Interviewer: The target is a TonB-dependent receptor from Pseudomonas, possibly just one domain of it. Its site mixes greasy side chains with charges of both signs, so how does an antibody Fv cover the former without stranding the latter?

Target: MACDLDSHRDYAIDAGLLSNTLLDIGRINGCVIVFEPGLIVDKRSKSVRGRLTGYEAARQALDASGFELSRTANGTLKLLPNYIKIRNAKAETGV

Starting design: VH: QVQLVQSGAEVKKPGSSVKVSCEASGVNINREGFSWVRQAPGQGLEWMGGIIPLFGILNYAQKFQGRVTITADGLTSTVYMELSRLRSEDTAVYFCARNPGSGSSSYRGRDIWGQGTMVTVSA VL: DIQMTQSPSSLSASVGDRVTITCRASQSIWESLNWYQQKPGKAPSLLIFSADRLRSGVPSRFSGSGSGTDFTLTISSLQPEDFATYYCQQRDSAIYTFGQGTKVEIK

Designer: The starting design sets VH I52 and F55 against the target's helical L23, while VH E32, VL R53 and VL D92 pair with target R27, D14 and R44, respectively. Numbering is sequential along each chain. Every structure and outcome here is computed, and none is confirmed by experiment.

Interviewer: Each step builds on the best design so far, the parent sequence. Suppose VH G101S is introduced. What happens to binding?

Designer: Probably little change. In CDR-H3, glycine and serine alike only graze target D24 and R27, and the hydroxyl finds no partner. The parent sequence stays.

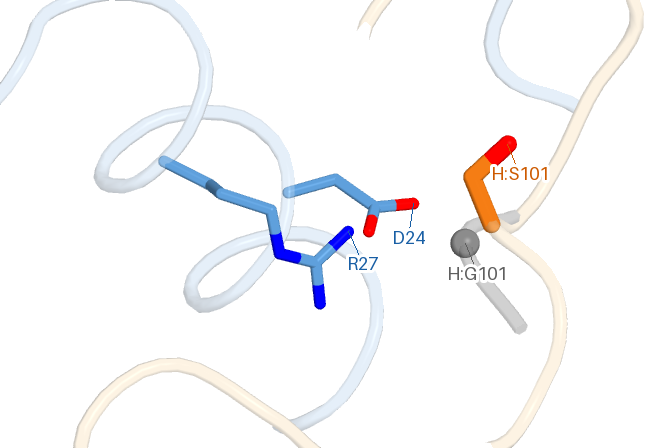
VH G101S near target D24 and R27, with the old side chain gray, the new one orange and target residues blue. Here and below, any dashes link polar atoms that lie close in one sampled model; some don't hold up in repeat predictions, and the text doesn't count them.

Interviewer: Does VH S102N bind more tightly or more loosely than the parent sequence?

Designer: More tightly, by prediction, and it carries forward. Serine hydrogen-bonds only to target D24. Asparagine keeps the backbone bond there and adds bonds to target T21 and the backbones of L17 and D14. Its amide can both donate and accept, which plausibly suits this polar junction of loop and helix.

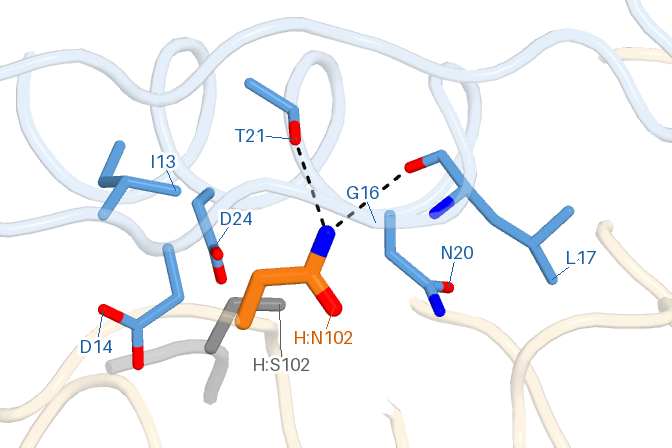
VH S102N among target D14, L17, T21 and D24.

Interviewer: Summarise the consequence of VH R31K+F55L+I57L.

Designer: Reduced predicted binding, so the set is dropped. VH K31 gains a backbone hydrogen bond to target R27, and VH L57 reaches target P37. But where VH F55 in CDR-H2 covers target L23, F35 and I40, leucine keeps only F35. That lost nonpolar cover may be the cost, though the changes are not separated.

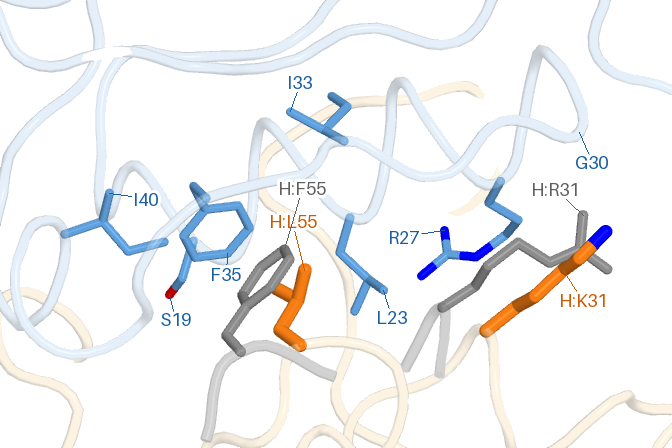
VH F55L and R31K with target L23, R27, F35 and I40.

Interviewer: If VH N28T+F55P+G101P is made, does binding suffer?

Designer: Yes, in the model, and the parent sequence stays. VH position 28 has no steady contact either way, and proline at 101 remains peripheral. Proline at 55 meets target F35 and P37 but abandons L23 and I40. VH N102 also loses its bond to target T21, and VL Y96 its packing on L17. The rigid prolines may be reshaping both loops.

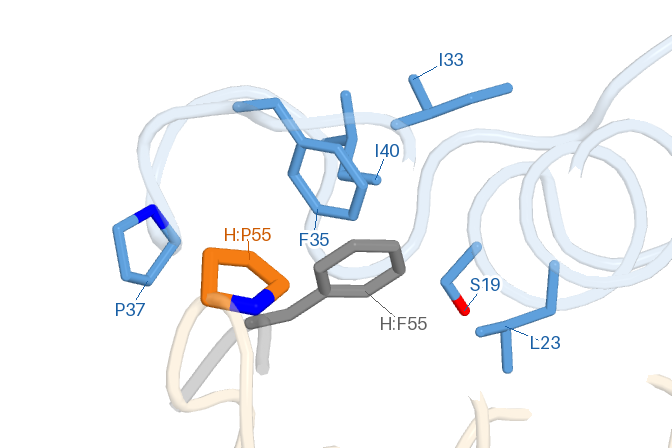
VH F55P near target L23, F35, P37 and I40.

Interviewer: What happens with VH I57T+N102Y plus VL Y96H?

Designer: Predicted binding weakens sharply, and the set is discarded. No reliable pose emerges, so the new contacts are unknown. The changes replace VH N102, with its hydrogen-bond network, and VL Y96, which in the starting design packs against target L17 and bonds to N20. Either could matter; VH I57 only brushes target S19.

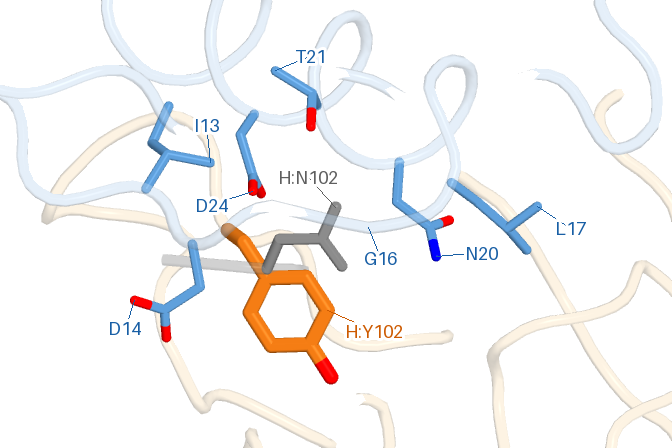
VH N102Y laid onto the parent sequence's pose, among target D14, L17, T21 and D24.

Interviewer: Is VH R31F tighter or looser?

Designer: Tighter in the prediction, and it joins the parent sequence. The CDR-H1 arginine makes only glancing contacts. Phenylalanine lies across target G26, R27, G30, C31 and V32, with a backbone hydrogen bond to R27. Glycines leave the target's backbone exposed, which likely offers a good seat for a flat ring.

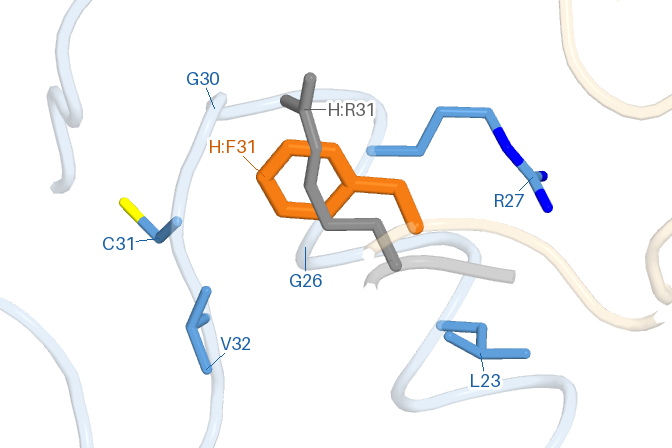
VH R31F against target G26, R27, G30, C31 and V32.

Interviewer: Sum up VH I52V+R108D plus VL S93R.

Designer: Essentially unaltered predicted binding, so nothing is adopted. Valine packs against target L23 as isoleucine does. VH position 108 loses a faint contact with target R27, and VL position 93 still just skims target L17 and D42. Neither new charge forms a salt bridge. VH G103 loses its backbone bond to target D24 at no evident net cost.

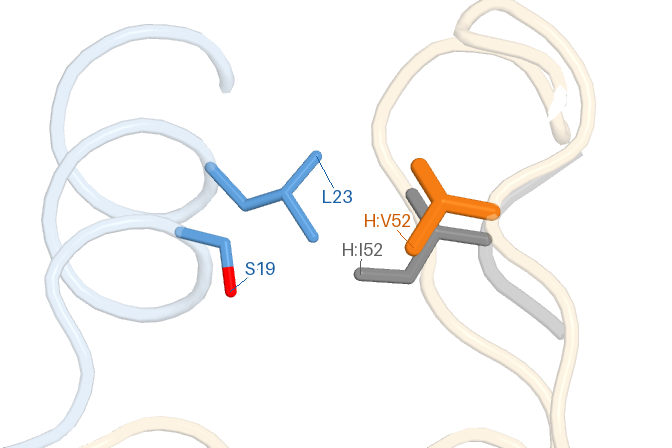
VH I52V beside target S19 and L23.

Interviewer: Does binding suffer with VH E32S?

Designer: No, it is expected to hold steady, and the parent sequence keeps glutamate. The salt bridge to target R27 goes, as does the bond from VH N102 to target L17, but VH R108 gains a backbone bond to R27. That may compensate, or the bridge may be worth little.

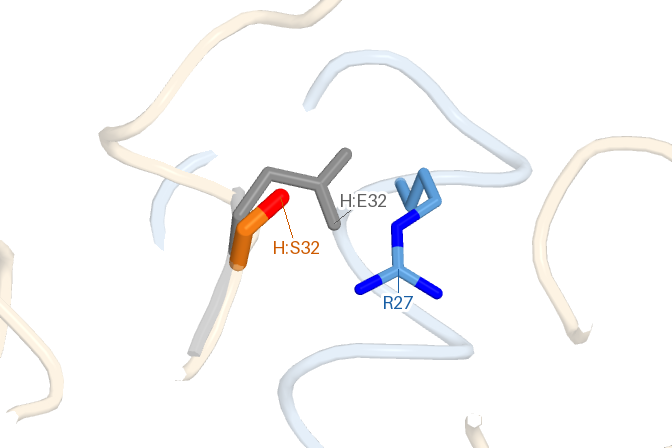
VH E32S beside target R27.

Interviewer: Suppose VL A94H is introduced.

Designer: Probably little change in binding, and it is not kept. The CDR-L3 alanine hardly reaches target L17 and D42, whereas histidine packs against L17 and V41 and hydrogen-bonds to S19. The contacts don't explain why this brings no gain.

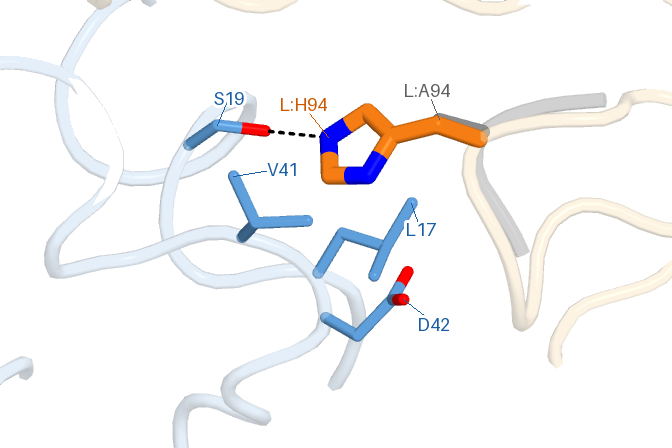
VL A94H with target L17, S19, V41 and D42.

Interviewer: Is VH F55I plus VL S32H+S50R tighter or looser?

Designer: Neither, by prediction, so the parent sequence stands. VL R50 trades serine's hydrogen bond to target D14 for a salt bridge, and both it and VL H32 bond to the backbone of target A15. Meanwhile VH I55 keeps target F35 but loses L23, and VL R53 stops packing against D14. Gains and losses may cancel.

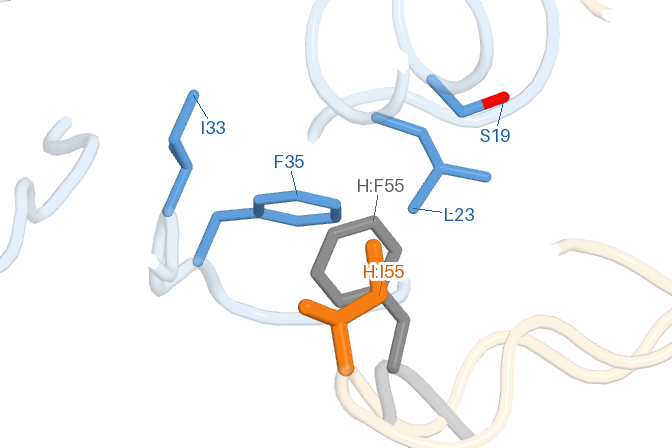
VH F55I near target L23 and F35.

Interviewer: What is the consequence of VH G103V?

Designer: Reduced computed binding, so it is set aside. Valine packs against target I13 and D24, but glycine's backbone bond to D24 disappears, and neighbouring VH N102 loses its bonds to target L17 and T21. Branching so close to the backbone may push the loop out of position.

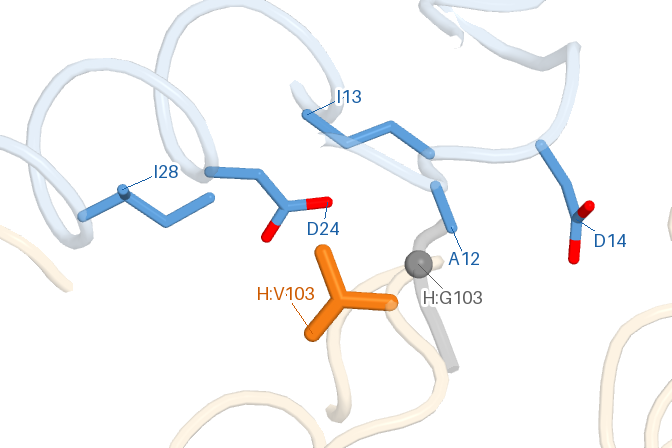
VH G103V near target I13, D24 and I28.

Interviewer: Would binding suffer with VH G103L plus VL W30E+A94S?

Designer: No, it is predicted to improve, and all three carry forward. Leucine also gives up glycine's bond, but packs against target I13, D24 and I28 while the VH N102 network survives. Branching farther out than valine, it may fit more easily. In CDR-L1, VL E30 replaces tryptophan's packing against target R44 with a salt bridge. VL S94 hydrogen-bonds to target D42, which alanine only grazes, and VH L54 gains target L23. No single change can take the credit.

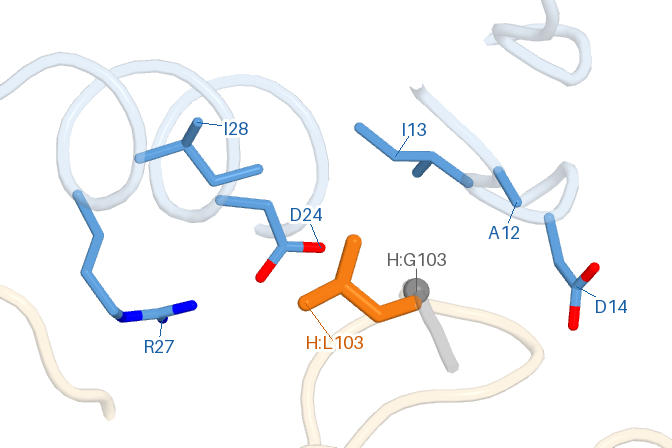
VH G103L among target I13, D24 and I28.

Interviewer: What happens on introducing VH F55H+N102H plus VL S50K?

Designer: Binding likely weakens a great deal, and none is kept. VH F55 covers target S19, L22, L23 and F35; the more polar histidine retains only F35. VH H102 packs into asparagine's place but loses the bonds to target D14, L17 and T21, and VH S104 loses its backbone pairing with target A12. VL K50 gains contact with target D14 and A15, apparently too little to offset disruption of both VH loops.

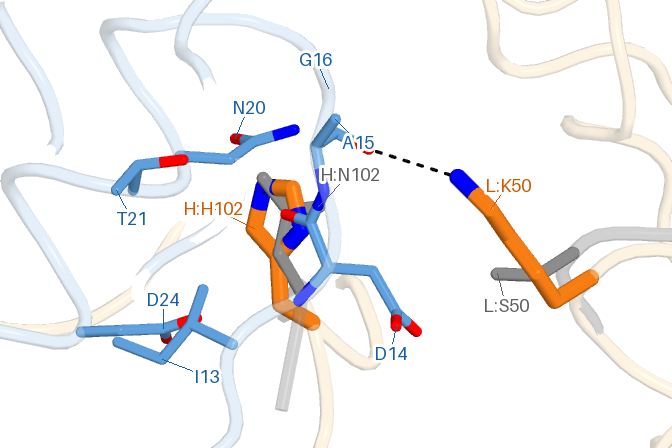
VH N102H and VL S50K with target D14, A15, T21 and D24.

Interviewer: Does VL S50T+R53I+S93D bind more tightly or more loosely?

Designer: Far more loosely in the model, so the parent sequence remains. VL positions 50 and 93 stay marginal. Isoleucine at 53 in CDR-L2 removes a like charge near target R49, but also the salt bridge to D14. That lost pairing is the likeliest cause, although VL D93 also puts an acid near target D42.

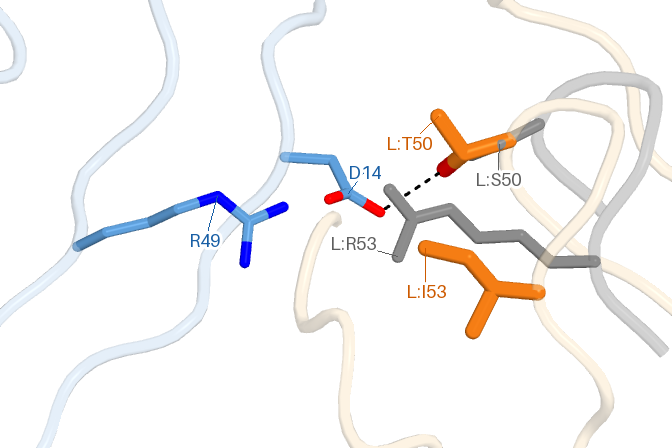
VL R53I and S50T near target D14 and R49.

Interviewer: Summarise VH G101S on the present parent sequence.

Designer: Reduced predicted binding, so glycine stays. Glycine skims target D24, and serine skims D24 and R27, which doesn't explain the loss. The same change is neutral in the starting design; perhaps the loop now needs glycine's flexibility to seat VH N102 and L103.

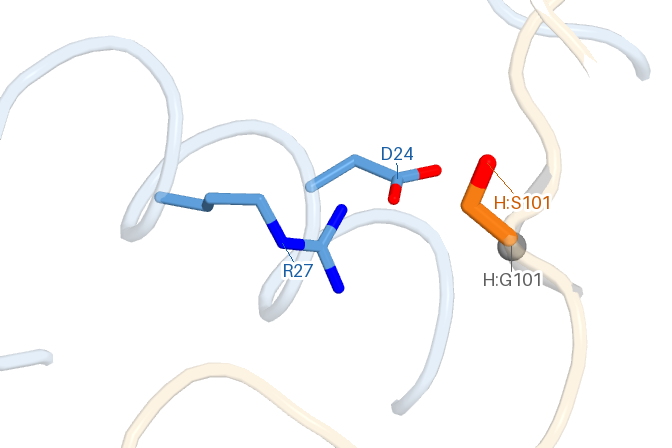
VH G101S beside target D24 and R27.

Interviewer: If VH E32D is made, does binding suffer?

Designer: Yes, according to the prediction, and glutamate stays. Aspartate keeps the salt bridge to target R27, and VH S104 gains packing on target A12, but VH L54 loses target L23. Since serine is tolerated here in an earlier parent sequence, shortness alone is a poor explanation. Holding the bridge with a shorter arm may shift the neighbouring loops.

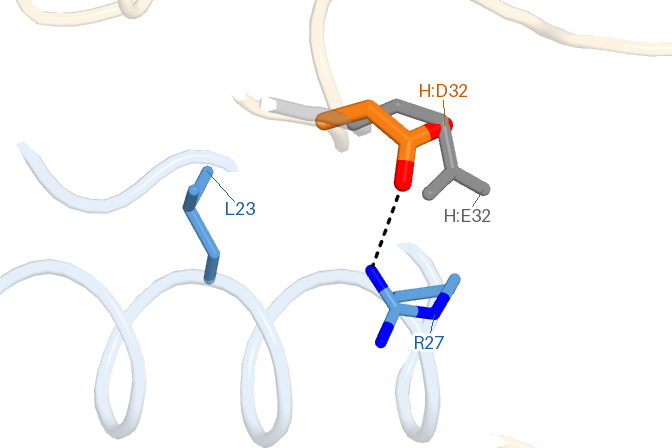
VH E32D with target L23 and R27.

Interviewer: Suppose VL F49G is introduced. What happens?

Designer: Probably little change in binding, and it is not adopted. This framework position has no steady target contact with either residue. Elsewhere, VH S104 packs against target A12 and VH R110 nears the like-charged target R27, with no clear net effect.

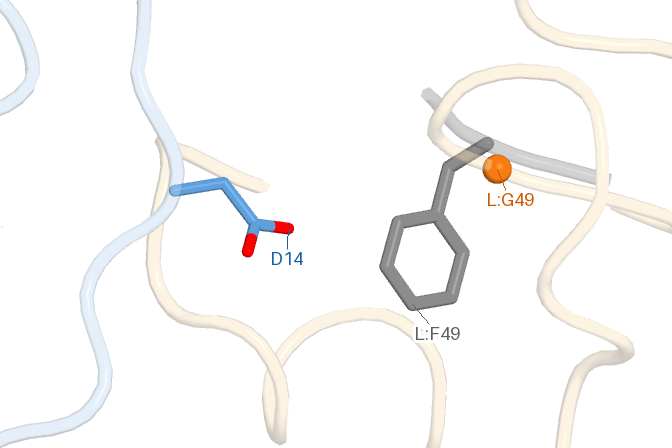
VL F49G near target D14.

Interviewer: Which design is best overall?

Designer: The one carrying VH R31F+S102N+G103L and VL W30E+A94S. Its predicted binding is far better than the starting design's, with moderate confidence in the modelled interface.

Final design: VH: QVQLVQSGAEVKKPGSSVKVSCEASGVNINFEGFSWVRQAPGQGLEWMGGIIPLFGILNYAQKFQGRVTITADGLTSTVYMELSRLRSEDTAVYFCARNPGNLSSSYRGRDIWGQGTMVTVSA VL: DIQMTQSPSSLSASVGDRVTITCRASQSIEESLNWYQQKPGKAPSLLIFSADRLRSGVPSRFSGSGSGTDFTLTISSLQPEDFATYYCQQRDSSIYTFGQGTKVEIK

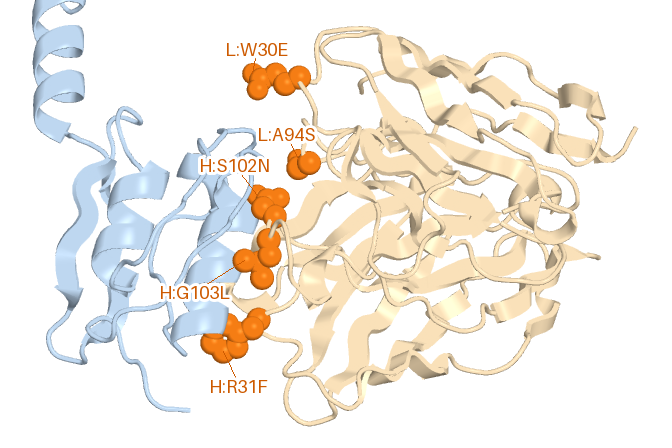
The final complex, with the target pale blue, the binder pale orange and side chains that differ from the start as orange spheres.

Interviewer: What does this target want from a binder?

Designer: The predictions favor a flat aromatic at VH 31, over target G26 to C31, and asparagine at VH 102, bonding to target D14, L17, T21 and D24. Single changes support both. Evidence from combined changes favors phenylalanine at VH 55, covering target L23 and F35 with VH I52 and L54 alongside, and leucine at VH 103, reaching target I13 and I28.

Around that core, they favor arginine at VL 53 for target D14, acids at VL 30 and 92 for target R44, serine at VL 94 for target D42, and tyrosine at VL 96 for target L17 and N20.

They disfavor valine at VH 103, aspartate at VH 32 and, in the final loop, serine at VH 101. Sets that put a ring at VH 102 or remove the charge at VL 53 fare especially badly. Extra contacts alone need not raise predicted affinity, particularly when they displace the hydrogen bonds of VH N102.